The target is serine/threonine-protein phosphatase 6 regulatory ankyrin repeat subunit A from Geodia barretti.

Target sequence: MQLLVSRGGATNLADNMGRTPLMMAAYFGHTNVIDLLMSRLSLPVEKLDLCHVDQQDNTALHLACLQSHEDCAMAILEKCSDEVIQMANSDQKTPLHISSKTGLVRVVQELVQRGADLNARDCDDNYPALCCAPNLHVAECLDSILQAMLGQKGIAL

Starting minibinder: MEPDYMTDEDFERIKNSPDRVAEVGKVFGRFSRETAGIYGTRRYNRAFRRVIRRIAEAYEEAAA

Here is the predicted structure of the unmutated complex.
Amino acid sequence: MQLLVSRGGATNLADNMGRTPLMMAAYFGHTNVIDLLMSRLSLPVEKLDLCHVDQQDNTALHLACLQSHEDCAMAILEKCSDEVIQMANSDQKTPLHISSKTGLVRVVQELVQRGADLNARDCDDNYPALCCAPNLHVAECLDSILQAMLGQKGIAL
Amino acid sequence: MEPDYMTDEDFERIKNSPDRVAEVGKVFGRFSRETAGIYGTRRYNRAFRRVIRRIAEAYEEAAA
Repeated sequence: MQLLVSRGGATNLADNMGRTPLMMAAYFGHTNVIDLLMSRLSLPVEKLDLCHVDQQDNTALHLACLQSHEDCAMAILEKCSDEVIQMANSDQKTPLHISSKTGLVRVVQELVQRGADLNARDCDDNYPALCCAPNLHVAECLDSILQAMLGQKGIAL
Repeated sequence: MEPDYMTDEDFERIKNSPDRVAEVGKVFGRFSRETAGIYGTRRYNRAFRRVIRRIAEAYEEAAA
């Protein structure tokens, strides 16, 4: 199967699972491929395939967060629109839900700074703060989210 | 229902500590150890929400 960089304007071909080359790079943690695609395409942001979703409605940002590829997620965040940040997958999870669960502290802090919806509910009726899982970085993620909630209108969980 | 995964002592340490993240981490470590057998269940989710809400209350009191 050929993923041809020479196809420029037609590079958004999806595979059997609905995943474009950018999404595959995010899934497998190939940050250098993401950087290459982002830096060599002089396309308008709307032509960049950051809003495309796979069969589970995951964007490339979701996939990077799901697979704990923090550098990939940060590279995508540098170029993505605010719309991408708020997108929910088939479980109604935003990137903030997923990164909170996986403990990607830098990603969580960037999403919060970019205005990610702290009150979004997933299919289990959980806010991002409630998606924590036990790991070393979850306390830092929770701290970042709670400090942001205090700054807005207090904490209402 | 039972056991108490976050004590009043934990609450006060989080509220008054100069390193709130470290105190939250200690509570999370204990919670993870004690709930390993029920991870992913509705019982786990209820217990964890209670812990998160108590931590949020400590943050609010510390800010007041």

Nothing here has been measured: every structure and every effect on binding is a model's prediction.

What verdict would you give F28H + Y39W for binding the target? Neutral; predicted binding is about flat. The binder's Phe28, on helix 2, rests against the target's Val138 and Leu142. Histidine keeps Val138 but trades Leu142 for the target's Pro134 and Asn135, so a more polar ring may be finding an equivalent fit. Binder position 39, in a loop, makes no lasting contact as either tyrosine or tryptophan. The starting design remains the incumbent.

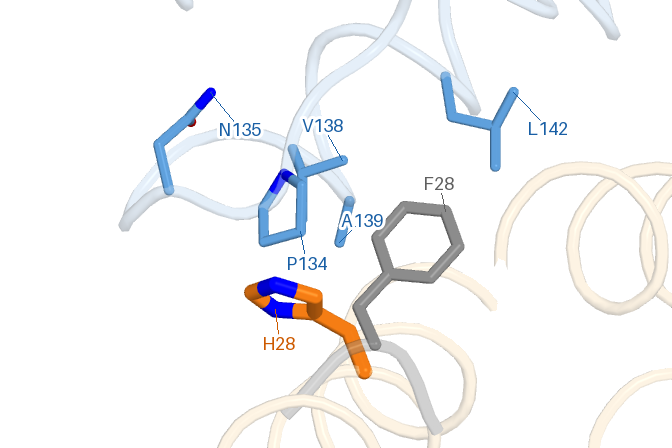
F28H beside target Pro134, Asn135, Val138 and Leu142, with the old side chain in gray, the new one in orange and target residues in blue. These views use one predicted model apiece and draw its polar contacts as dashes; the text goes by what most predictions agree on, which may be fewer bonds.

Is the R53K + I55L design predicted to be the better binder? No, it is predicted to be worse. On binder helix 3, Ile55 sits against the target's Leu142, whereas leucine only grazes Leu142 and Leu146. Lysine at 53 also gives up arginine's faint contact with target Leu157. Leucine and isoleucine are equal in size but branch differently, so shape may matter here, although the two edits cannot be separated. Neither is kept.

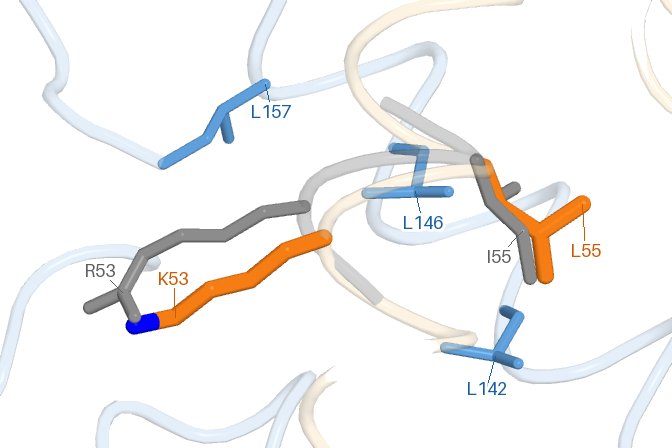
I55L and R53K with target Leu142, Leu146 and Leu157.

Is I52V + Y59F tolerated without loss of affinity? No, predicted affinity falls sharply. In the incumbent, Ile52 lies against target Leu130 and Leu142, while Tyr59 hydrogen-bonds to target Asp143 and leans on Leu146, Gln147 and Leu150. The edits remove a methyl group from one and the bonding hydroxyl from the other. Either loss could matter, but the edited binder cannot be placed reliably, leaving no new contacts to interpret.

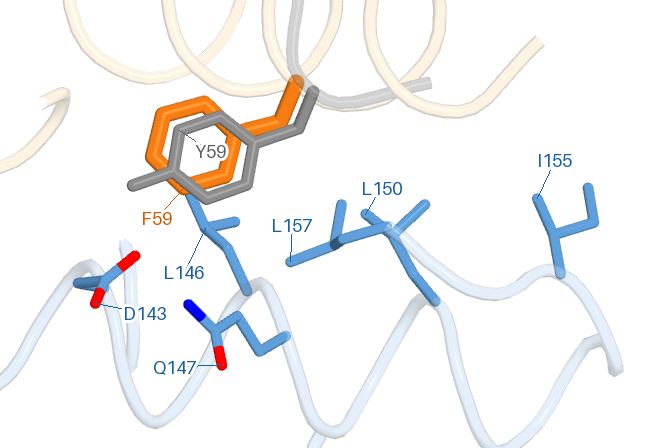
Y59F with target Asp143, Leu146, Gln147 and Leu150.

How would you judge V21P + F48R? Favourable; predicted binding goes up. The binder's Phe48 simply rests on target Cys132, but arginine hydrogen-bonds to the backbone of Leu130 and Cys132 and touches Pro134 in the same target loop. Exposed loop carbonyls are natural partners for arginine, which plausibly explains the gain. Yet proline at 21 may contribute too, even though it keeps only target Asp143, where valine also met Ala139 and Glu140. Both edits enter the incumbent.

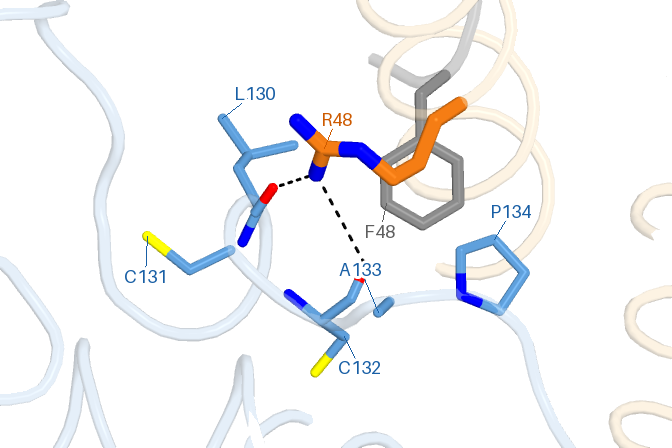
F48R beside the target stretch from Leu130 to Pro134.

Would you expect E57A + E60A to make the better binder? Yes, it is predicted better. Binder position 57 has no persistent contact before or after, and Ala60 only brushes target Leu150 and Leu157, against which Glu60 was packed. The contacts alone do not explain the gain. One possibility is that removing negative charge beside those leucines helps, since a carboxylate is costly to shield from water. Both alanines are carried forward.

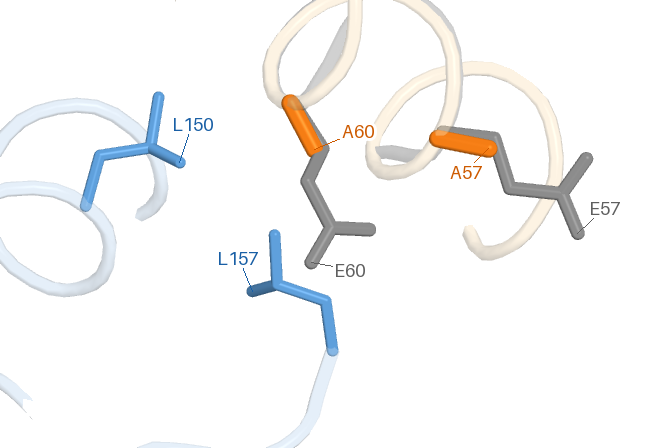
E60A and E57A with target Leu150 and Leu157.

Can the binder take R48Y + A57E without losing affinity? No, modelled affinity drops a long way. The binder's Tyr48 looks well engaged, hydrogen-bonding to the backbone of target Cys132 and Ala133 and lying along the loop as far as Pro134. However, arginine's bond to the Leu130 backbone is gone, and binder Ile52 loses target Cys132. The restored Glu57 stays clear of the target. A busy interface need not be a better one, and the incumbent stands.

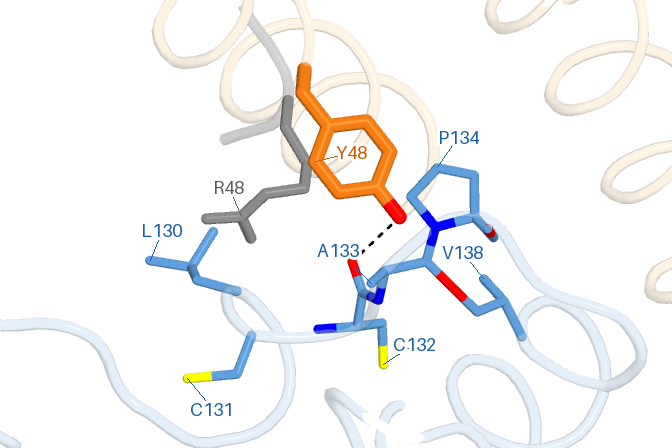
R48Y with target Leu130, Cys132, Ala133 and Pro134.

What is your verdict on R48E + R49K + A60V? Strongly unfavourable; computed binding goes far down. Glutamate at binder position 48 cannot donate arginine's hydrogen bonds to the target backbone and merely rests on Pro134. Lys49 exchanges arginine's packing on target Leu130 for a hydrogen bond to Asn126, while Val60 skims target Leu150 and no longer reaches Leu157. The charge reversal at 48 is a likely culprit, though it is not tested alone.

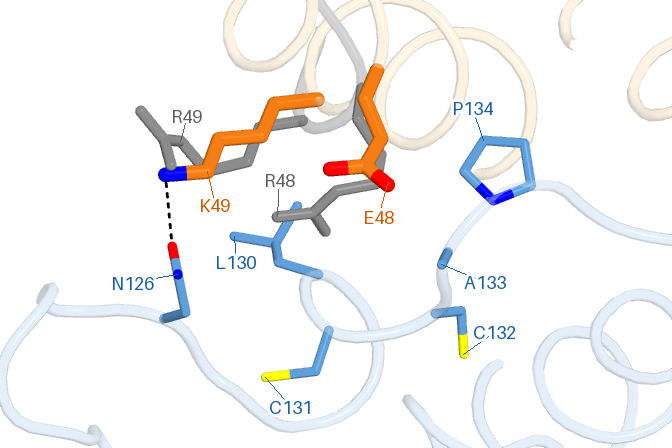
R48E and R49K with target Asn126, Leu130, Cys132 and Pro134.

Does V24I + F31M come out as the better binder? No, it is predicted to be much worse. The binder's Val24 touches target Ala139, and isoleucine adds Leu142. Meanwhile, binder Phe31 lies against target Pro134, which methionine hardly reaches. Aromatic rings pair well with proline, so losing this one may be costly, or the extra bulk at 24 may shift how helix 2 sits. Both edits are dropped.

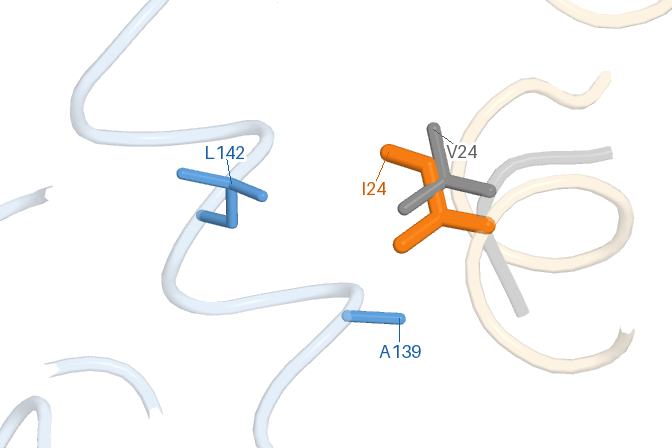
V24I with target Ala139 and Leu142.

Does affinity survive Y44T + Y59H? No, the predicted loss is large. Histidine at binder position 59 preserves the hydrogen bond to target Asp143 and the contact with Leu146, but loses tyrosine's packing against Asp143, Gln147 and Leu150. Thr44 gives up a glancing contact with target Pro134, and binder Arg48 loses its bond to target Cys132. Keeping the Asp143 bond appears insufficient when other contacts fall away.

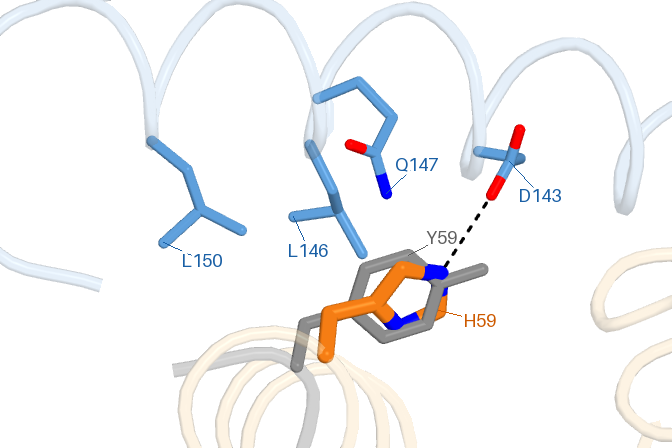
Y59H with target Asp143, Leu146, Gln147 and Leu150.

How would you rate Y44Q + R48Y for binding? Unfavourable; predicted binding falls steeply. Gln44 loses the binder's light touch on target Pro134. Tyr48 again bonds to the backbone of target Cys132 and Ala133 in place of Leu130 and Cys132, and binder Ile52 again parts from Cys132. Two designs with different companion edits now share this pattern, suggesting that a rigid phenol substitutes poorly for flexible, positively charged arginine.

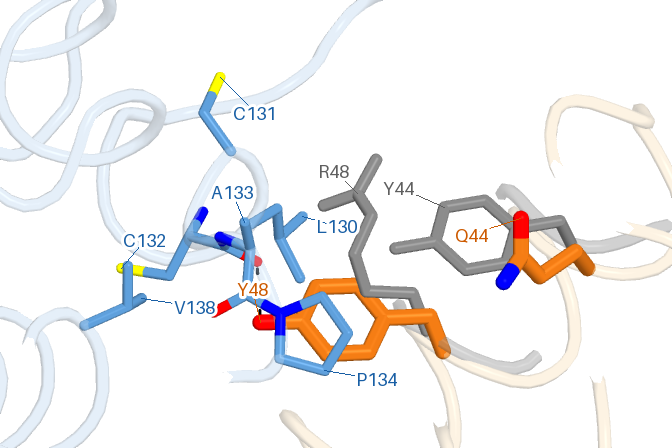
R48Y and Y44Q with target Leu130, Cys132, Ala133 and Pro134.

Is V24F + F28D + I52H predicted to outdo the incumbent? No, it is predicted far worse. The incumbent's Val24, Phe28 and Ile52 together cover a largely nonpolar target surface that includes Leu130, Val138, Ala139 and Leu142. The edits bring bulk, a charge and a polar ring to that surface all at once. No dependable arrangement of the complex emerges, so disrupted hydrophobic packing is only an inference.

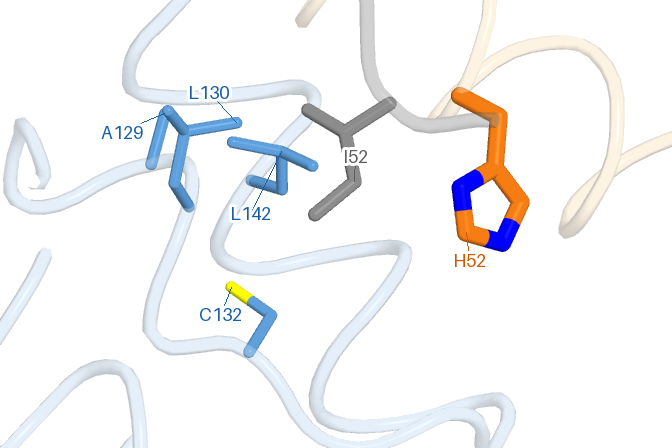
I52H with target Ala129, Leu130, Cys132 and Leu142.

Is F28E + Y44L + I52W tolerated? No, a great deal of modelled affinity is lost. The binder's Glu28 abandons target Val138 and Leu142 and scarcely meets Pro134, while Leu44 loses tyrosine's slight contact with that proline. Trp52 retains target Leu130 and Leu142 but, despite its size, loses Ala129 and Cys132. Charge at 28 and bulk at 52 both seem ill suited to this surface, though their shares are unknown.

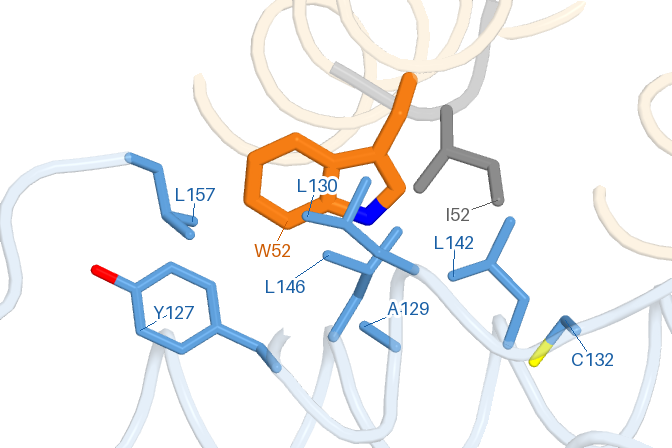
I52W with target Ala129, Leu130, Cys132 and Leu142.

What verdict does Y59H + A63S deserve? Unfavourable; computed binding is much weaker. As before, the binder's His59 holds target Asp143 and Leu146 without reaching Gln147 or Leu150. Binder Ala63 also sat against Leu150, and serine only grazes it. Both designs with His59 fare badly, which suggests that tyrosine's broad coverage of this target helix matters, although neither isolates the edit.

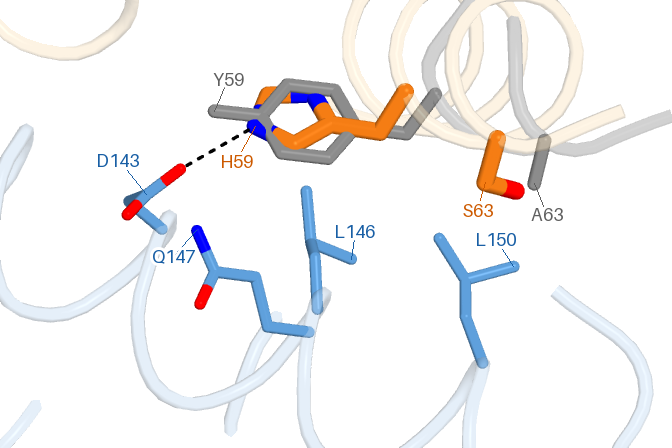
Y59H and A63S with target Asp143, Leu146, Gln147 and Leu150.

Is the S32D + R42P + R49K design expected to bind better? Yes, it is predicted better. The binder's Lys49 hydrogen-bonds to target Asn126 and this time also keeps arginine's contact with Leu130. Asp32 settles against target Pro134, which serine only brushed. Position 42 has no steady contact either way, so any effect of proline is probably on binder helix 3 itself. R49K has now appeared in both a loss and a gain, a warning against crediting one edit. All three join the incumbent.

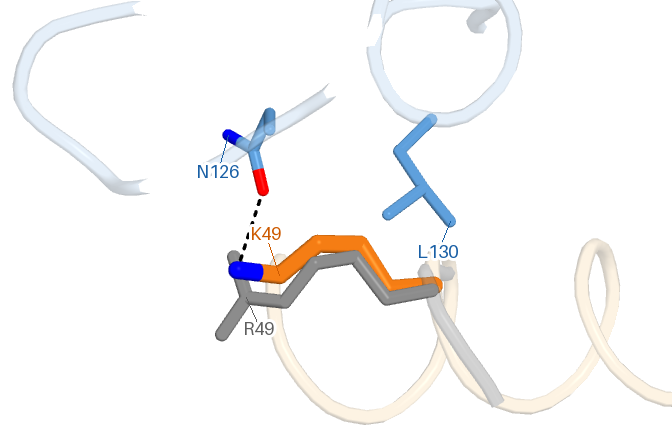
R49K with target Asn126 and Leu130.

Can I52Y + I55F be made at no cost in affinity? No, the predicted cost is heavy. The binder's Tyr52 gains target Ala129 and a hydrogen bond to the Cys132 backbone, but lets go of Leu142, which Phe55 touches just as isoleucine did. Elsewhere, binder Arg48 loses its bond to target Cys132 and its contact with Ala133, and binder Asp32 leaves target Pro134. The larger rings may be displacing useful neighbours, and neither is kept.

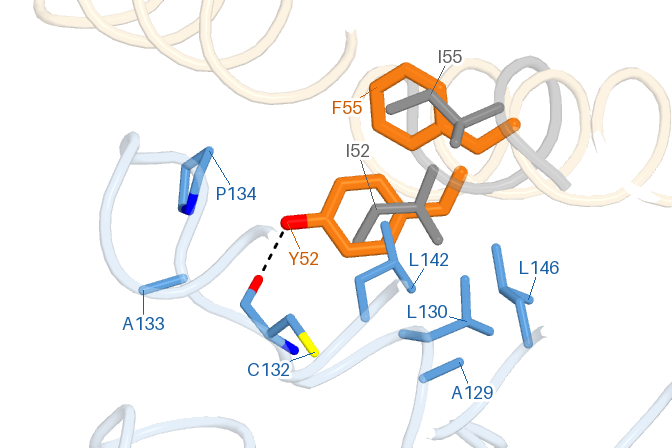
I52Y and I55F with target Ala129, Leu130, Cys132 and Leu142.

How would you call P21H + R48L? Unfavourable; predicted binding goes down by a wide margin. The binder's His21 adds target Ala139 to the Asp143 contact that proline made. Leu48 rests on target Pro134, but its side chain cannot form arginine's hydrogen bonds to Leu130 and Cys132. Their loss is the likelier cause, in keeping with the other replacements at 48, and the incumbent is unchanged.

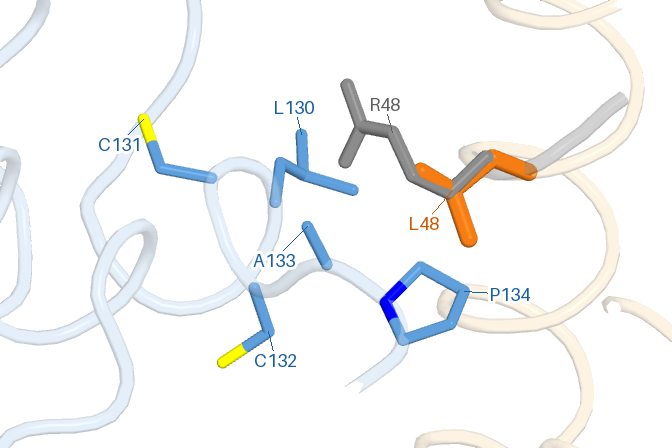
R48L beside target Leu130, Cys132, Ala133 and Pro134.

The best design overall therefore carries V21P + S32D + R42P + F48R + R49K + E57A + E60A. It is predicted to bind far better than the start, and its interface is modelled with confidence.

Final sequence: MEPDYMTDEDFERIKNSPDRPAEVGKVFGRFDRETAGIYGTPRYNRARKRVIRRIAAAYAEAAA

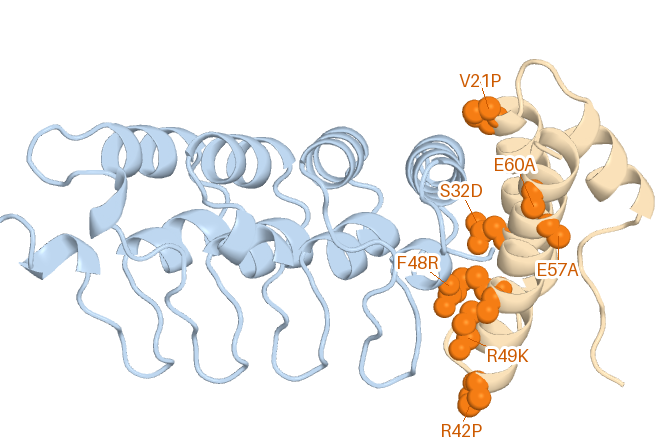
The whole final complex, with the target in pale blue, the binder in pale orange and side chains that differ from the start as orange spheres.

So what does this target want from a binder? Along the target's loop, the predictions favour long, flexible hydrogen-bond donors: binder Arg48 for the backbone of Leu130 and Cys132 and, less certainly, binder Lys49 for Asn126. Across the target's nonpolar surface, they favour compact branched side chains, with binder Ile52 bridging Leu130 and Leu142, binder Ile55 on Leu142 and binder Val24 on Ala139.

Aromatic rings flank that centre. The binder's Phe28 and Phe31 meet target Pro134, with histidine apparently acceptable at 28, while its Tyr59 combines a bond to target Asp143 with packing out to Leu150. Near the target's Leu150 and Leu157, the favoured design has small, uncharged alanines at 60 and 63.

Because the edits come in groups, the cautions are inferences too. The predictions argue against replacing Arg48 or Tyr59, putting an acid at 28, giving up the ring at 31, or crowding 24, 52 and 55 with larger side chains, even when a replacement offers a new hydrogen bond.